# Design review: a minibinder against a bacterial MEKHLA domain

The target is a bacterial MEKHLA domain-containing protein, and the sequence here may be one domain of it.

Target sequence: MKQYPSPENGYLHEHADLLISSYQRLTGKKLIDSRHVDIGKALFDADFVVVSHGTESDPIFNYGNKSALKSFELSWSEFVALPSRKSAKPLDRDERQDLLARVTAFGFIDDYRGLRISSTGRTFWIENATVWNLIDNNGAFRGQAAMFKP

The site spans two helical segments, the loops that follow them and a nearby strand. A 92-residue minibinder meets it with two helices.

Starting design: DDIEELQEEVFRKYERVMRAPGVSEEYMEELERKLFELNMLAGAVRYLERQGEEMGLSPEEREEILEEMFREIREMRREIFRMFDEFEEERR

Modelled complex:
Amino acid sequence: MKQYPSPENGYLHEHADLLISSYQRLTGKKLIDSRHVDIGKALFDADFVVVSHGTESDPIFNYGNKSALKSFELSWSEFVALPSRKSAKPLDRDERQDLLARVTAFGFIDDYRGLRISSTGRTFWIENATVWNLIDNNGAFRGQAAMFKP
Amino acid sequence: DDIEELQEEVFRKYERVMRAPGVSEEYMEELERKLFELNMLAGAVRYLERQGEEMGLSPEEREEILEEMFREIREMRREIFRMFDEFEEERR
């Protein structure tokens, strides 16, 4: 389980770098202004939501910035124990396969719209969300991330 | 534009592969590795097109680099579509 982002761990600097660099390499856009000295803190404190999960078959969140914790009404420890499928309205099988194929073929999508569910059962729409693959410096797939404005 | 059309073509063919029963893990791993490589190259083109002035490149230097990247993309396309053709031949 990932530790809570703090100054002592550089706000999970290595993972933040994975999120930010994969976003840029795939989309050609900057997720965080390059002038930030502490990219881990900048990502954690950003006014947009960023979440990610790993590569396991029923993936569990492994990162959520402060905006994500607020939107889903969860503590860090609760969030990184939550299967990502439980944060959203279920897609039918064809919808899931289409989404996975599109993200694999393009490396990202940036027009995703979906219904999310907080821990208290509150539903909220996200629009124009970006979903992208996480690719480390060796080219290995490390999971997926999403970004949206709350 | 041309990259987006290529990626749409790849998406349609990849979706057929994903839905097919009996595709080997080795084939899928290799195909997905090639798709990652294509997607990384596409991202580099997008970055250069959006951020080229910040990189200090003249319009001529940018165009030369883009032409080289498009040659690489065409090579990747041939390799990927060869794999798709193999898939279709085996599926009959």

Binder helix 1 lies along target Asp94 to Phe106, while helix 2 reaches from target Thr104 and Gly107 across to Ile135 and the stretch from Gln24 to Lys30. All structures and effects are computed, with no experimental confirmation. Each step is compared with the baseline, the best design up to that point.

## 1. Met40Leu/Tyr47Phe

On helix 2, Met40 rests against target Arg25, and Tyr47 against target Gln24 and Gly28. In this binder, the pair boosts predicted binding and becomes the baseline. Phe47 keeps the same partners without a hydroxyl, while Leu40 only grazes target Arg25, Leu26 and Ile135. These contacts do not explain the gain.

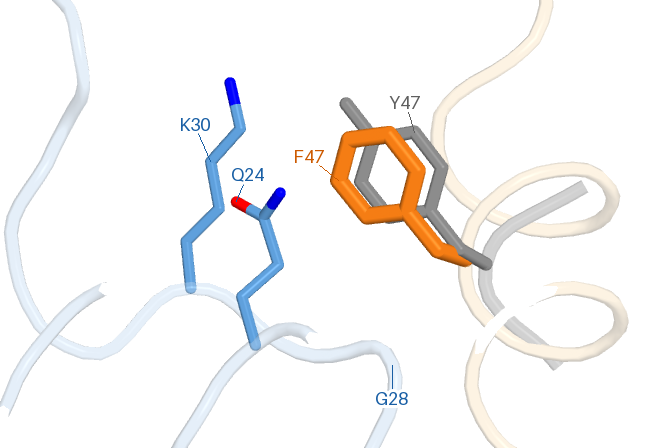
Tyr47Phe beside target Gln24, Gly28 and Lys30, with the old side chain gray, the new one orange and target residues blue. Only one of the repeated predictions is pictured each time, with dashes for its possible hydrogen bonds; the discussion ignores those that don't recur across predictions.

## 2. Gln51Arg

Gln51, on helix 2, lightly brushes target Lys30. Engineered into the baseline, Gln51Arg is predicted to loosen binding greatly and is dropped. The variant has no reliable docked position. A plausible cause is repulsion between the added positive charge and target Lys29 and Lys30.

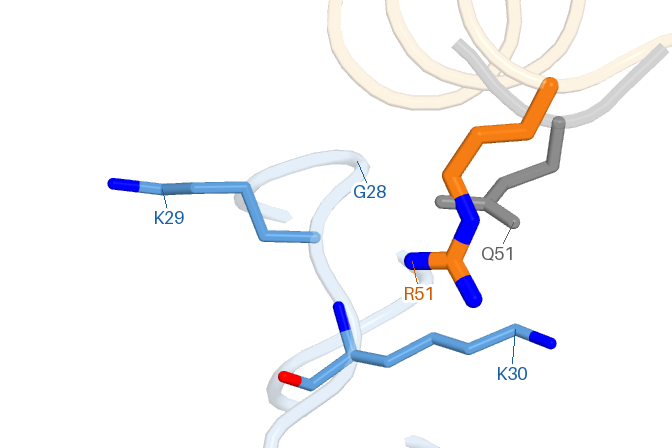
Gln51Arg laid onto the earlier pose, near target Gly28, Lys29 and Lys30.

## 3. Phe36Trp/Asn39Gln/Phe47Leu

Along helix 2, Phe36 contacts target Ile135 and Gly139, and Phe47 contacts target Gln24 and Gly28. Asn39 hydrogen-bonds to the backbone of target Thr104 and lies against Phe106 and Gly107. The computed effect of the three mutations is strongly negative, so the baseline stands. No trustworthy complex emerges. Larger side chains at 36 and 39 may crowd the interface, but no single mutation can be blamed.

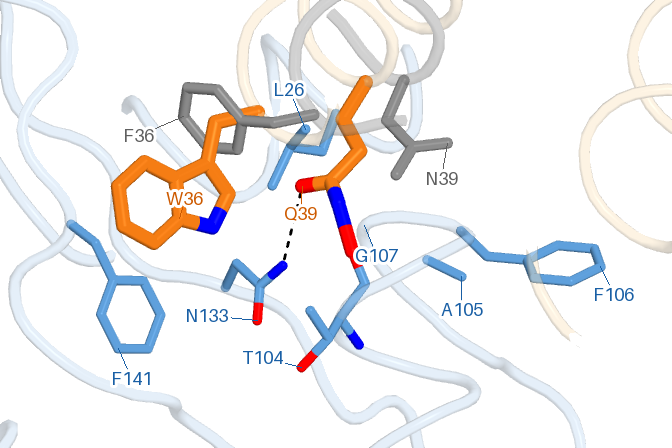
Asn39Gln and Phe36Trp among target Leu26, Thr104 to Gly107, Asn133 and Phe141.

## 4. Gln7Tyr

Gln7, early in helix 1, leans on target Phe106. Gln7Tyr sharply weakens predicted binding and is discarded. The binder can no longer be placed with confidence. Although aromatic rings often pair well, this spot may lack room for a rigid, bulky one.

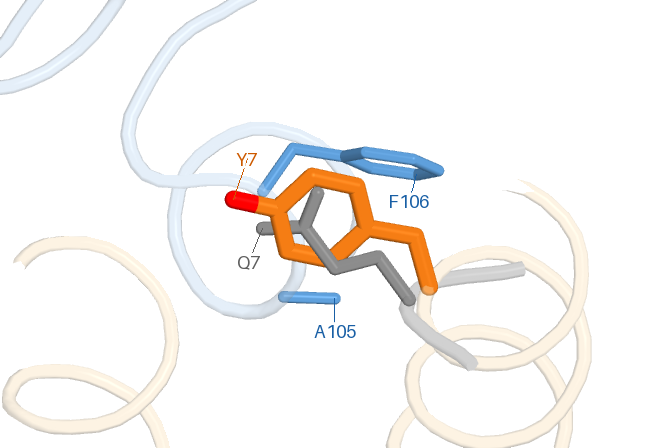
Gln7Tyr superimposed on the earlier pose, beside target Ala105 and Phe106.

## 5. Phe11Tyr

Phe11, on helix 1, sits among target Ala101, Arg102, Ala105 and Phe106. Were the binder to take on Phe11Tyr, the expected result would be better binding, so the mutation is kept. Tyr11 hydrogen-bonds to target Asp98 and retains the old contacts except Ala105. The hydroxyl probably helps by adding a polar anchor while the ring stays packed.

Elsewhere, binder Phe36 trades target Gly139 for Phe141, and binder Arg46 gains contact with target Phe108 and a hydrogen bond to the Leu26 backbone.

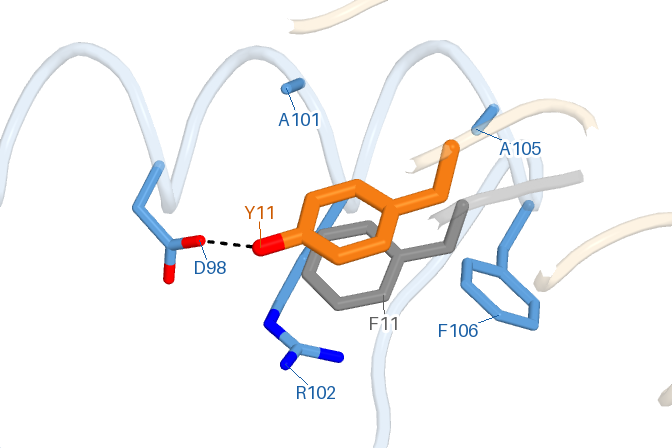
Phe11Tyr with target Asp98, Ala101, Arg102, Ala105 and Phe106.

## 6. Gln7Met/Asn39Met

Gln7 and Asn39 both touch target Phe106, and Asn39 also bonds to the target backbone at Thr104. Replacing both with methionine leaves a far weaker binder in the prediction, and neither mutation is kept. The binding mode becomes uncertain. Lost amide groups or added length could be responsible, at either position.

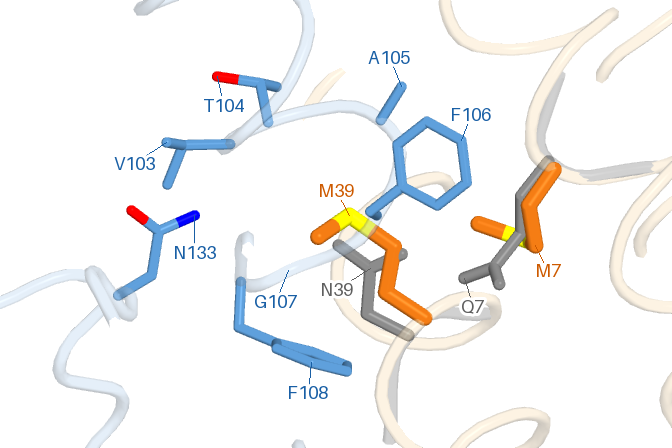
Asn39Met and Gln7Met laid onto the earlier pose, near target Val103 to Phe108 and Asn133.

## 7. Phe36Met

Phe36 now lies against target Ile135 and Phe141. In this binder, Phe36Met boosts modelled binding and joins the baseline. Met36 keeps only Ile135. Binder Tyr11 regains target Ala105 and binder Arg50 bonds to the target Gly28 backbone, while Arg46 loses the contacts it gained in step 5. A flexible hydrophobic side chain may let the helices settle better.

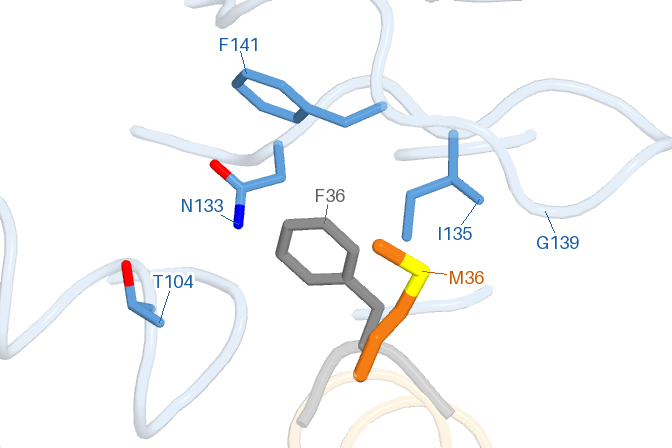
Phe36Met near target Thr104, Asn133, Ile135, Gly139 and Phe141.

## 8. Glu15Leu/Tyr27Phe/Asn39Thr

Glu15, on helix 1, sits close to the similarly charged target Asp98. On helix 2, Tyr27 makes no lasting target contact, and Asn39 bonds to the target Thr104 backbone. Engineered into the baseline, these mutations tighten predicted binding, and all three carry forward.

Leu15 nestles against target Gln97 and Ala101. Thr39 gives up the backbone bond but stays against target Phe106 and Gly107, and Phe27 remains out of steady contact. Helix 1 contacts also shift: Gln7 bonds to the target Ala105 backbone, Val10 touches that alanine, and Tyr11 packs against target Asp98 instead of Ala105 and Phe106. Relief of charge repulsion is a likely contributor, though it is not tested separately.

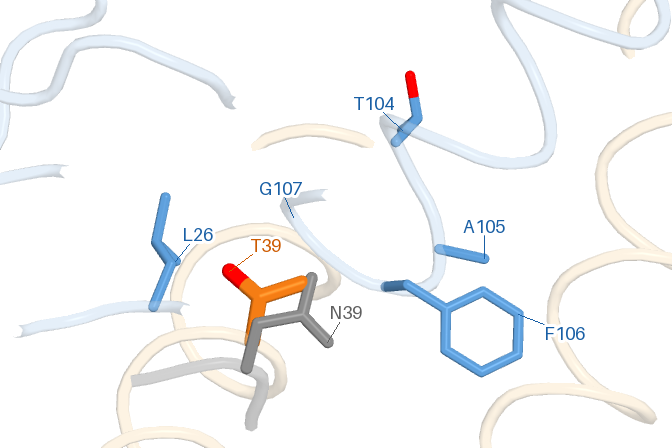
Asn39Thr beside target Leu26 and Thr104 to Gly107.

## 9. Tyr14Leu

Tyr14, on helix 1, covers target Ala101 and Thr104. Tyr14Leu has essentially no effect on predicted binding, so tyrosine stays. Leucine reaches the same residues, suggesting that this patch does not require a ring.

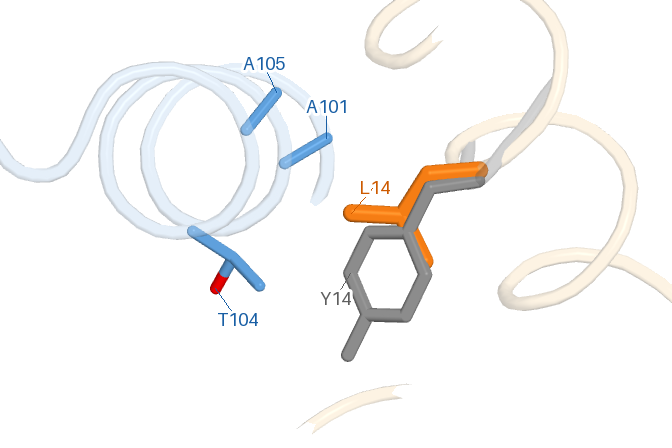
Tyr14Leu with target Ala101, Thr104 and Ala105.

## 10. Glu32Leu

Glu32, on helix 2, has no consistent partner on the target. Were the binder to take on Glu32Leu, little change in binding would be expected, and the baseline stands. Leu32 only skims target Thr104, probably too lightly to matter.

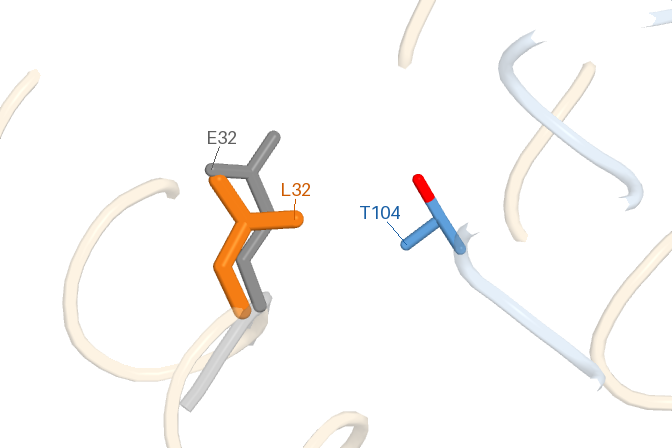
Glu32Leu near target Thr104.

## 11. Gln7Arg/Leu15Ile/Met18Ile

Gln7 bonds to the target Ala105 backbone and touches Phe106. Further along helix 1, Leu15 and Met18 both contact target Gln97 and Ala101, and Met18 also reaches target Leu100. The three mutations leave a much weaker binder by prediction and are set aside.

Arg7 keeps Phe106 but loses the hydrogen bond, and both isoleucines touch only Ala101. Among other shifts, binder Arg19 loses its salt bridge to target Asp94. The β-branched isoleucines may fit the target helix less well, but their effect cannot be separated from that of Arg7.

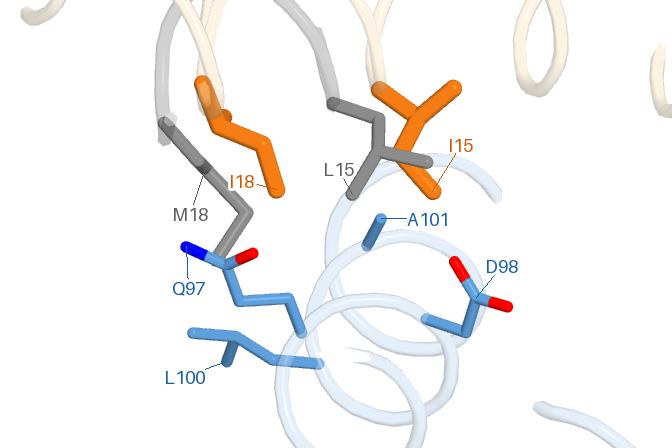
Met18Ile and Leu15Ile facing target Gln97, Asp98, Leu100 and Ala101.

## 12. Glu8Gln/Arg46Leu/Phe47Met

On helix 1, Glu8 forms a salt bridge with target Arg102 and touches Phe106. On helix 2, Arg46 meets target Thr27, and Phe47 meets target Gln24 and Gly28. The computed effect of the set is about neutral, and it is not adopted.

Gln8 loses the salt bridge, Leu46 adds target Phe108, and Met47 exchanges target Gly28 for Arg25. Binder Met36 and Arg50 gain packing, though Arg50 also nears the positive target Lys29. Gains and losses may cancel, or each may be small.

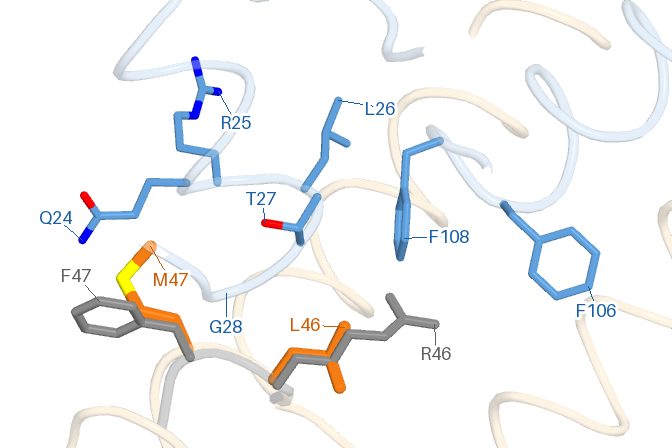
Arg46Leu and Phe47Met with target Gln24 to Gly28, Phe106 and Phe108.

## 13. Gln7Tyr/Thr39Leu

Gln7 holds the target Ala105 backbone and touches Phe106, while Thr39 rests on target Phe106 and Gly107. The pair severely weakens modelled binding and is rejected. No dependable binding position is found. Given step 4, Gln7Tyr could account for this alone, so the effect of Leu39 remains unknown.

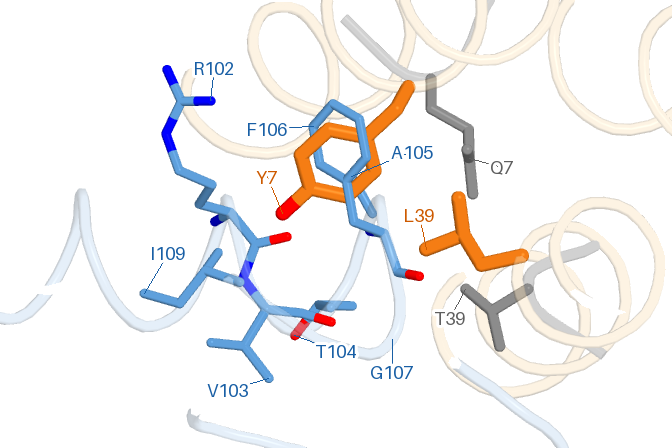
Thr39Leu and Gln7Tyr overlaid on the earlier pose, near target Arg102 to Gly107 and Ile109.

## 14. Phe47Tyr

Phe47 lies against target Gln24 and Gly28, and this mutation restores the starting residue. In this binder, Phe47Tyr does not appreciably alter predicted binding, so phenylalanine stays. Tyrosine has the same partners. This hints that Met40Leu supplies the gain in step 1, although the surrounding sequence now differs.

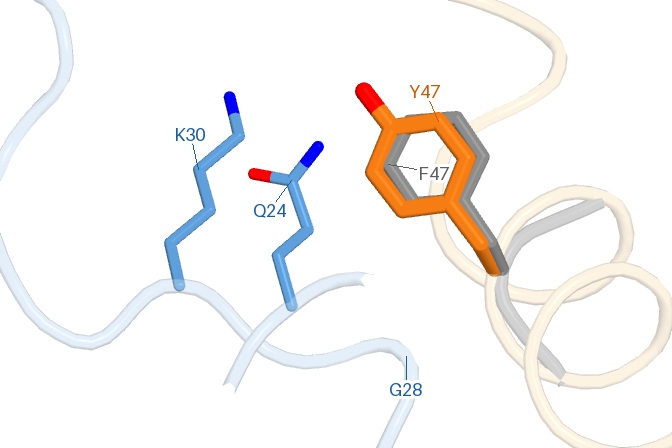
Phe47Tyr beside target Gln24, Gly28 and Lys30.

## 15. Leu15Gln/Arg19His

Leu15 contacts target Gln97 and Ala101. A helical turn away, Arg19 forms a salt bridge with target Asp94 and hydrogen-bonds to its backbone and to target Gln97. Engineered into the baseline, the pair loosens predicted binding and is not kept.

Gln15 bonds to target Asp98 but loses the leucine's packing, and His19 retains only the Gln97 bond. The new polar contact apparently cannot make up for the lost packing and charge pairing together.

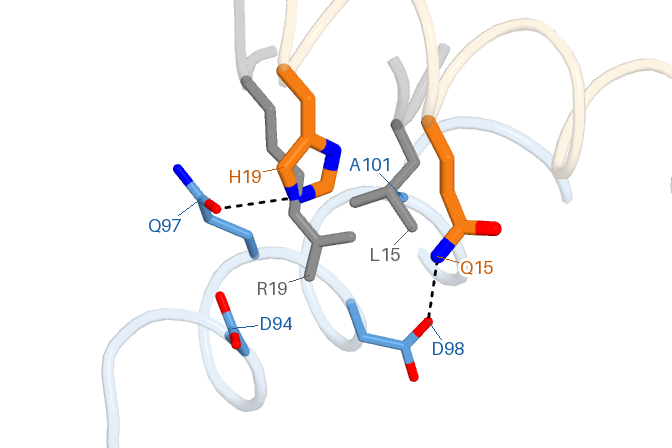
Leu15Gln and Arg19His with target Asp94, Gln97, Asp98 and Ala101.

## The best design

The baseline from step 8 is best overall, carrying Phe11Tyr/Glu15Leu/Tyr27Phe/Phe36Met/Asn39Thr/Met40Leu/Tyr47Phe. It is predicted to bind far better than the start, with a confidently modelled interface.

Final sequence: DDIEELQEEVYRKYLRVMRAPGVSEEFMEELERKLMELTLLAGAVRFLERQGEEMGLSPEEREEILEEMFREIREMRREIFRMFDEFEEERR

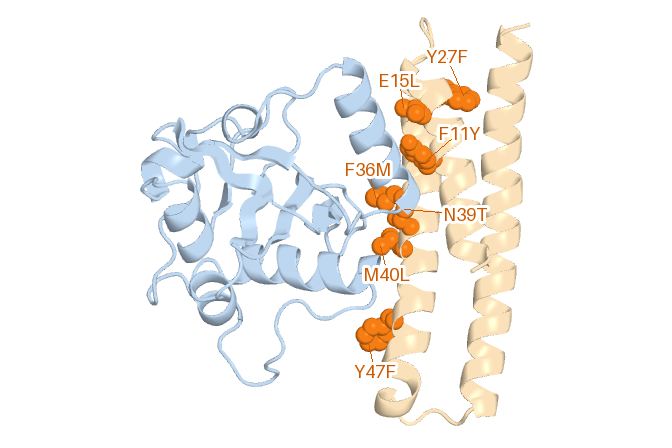
The final complex, with the target pale blue, the binder pale orange and side chains that differ from the start as orange spheres.

## What this target wants

On helix 1, the predictions favor hydrophobic packing around target Ala101, flanked by polar anchors. Binder Tyr11 does both jobs, with its hydroxyl reaching target Asp98. Binder Leu15 and Met18 extend the packing, and position 14 accepts tyrosine or leucine. At either end, Gln7 bonds to the target Ala105 backbone and Arg19 pairs with target Asp94.

On helix 2, they favor methionine over phenylalanine at 36, beside target Ile135. Leu40 and a compact Thr39 are also favored, though each arrives with other mutations. Position 47 takes phenylalanine or tyrosine, while Arg50 and Glu54 hold the target Thr27 backbone and Lys30, respectively.

The predictions most directly disfavor tyrosine at binder position 7 and arginine at 51. Evidence from combined mutations also argues for caution with other replacements of Gln7, tryptophan at 36, larger residues at 39, isoleucine at 15 and 18, and glutamine at 15 paired with histidine at 19.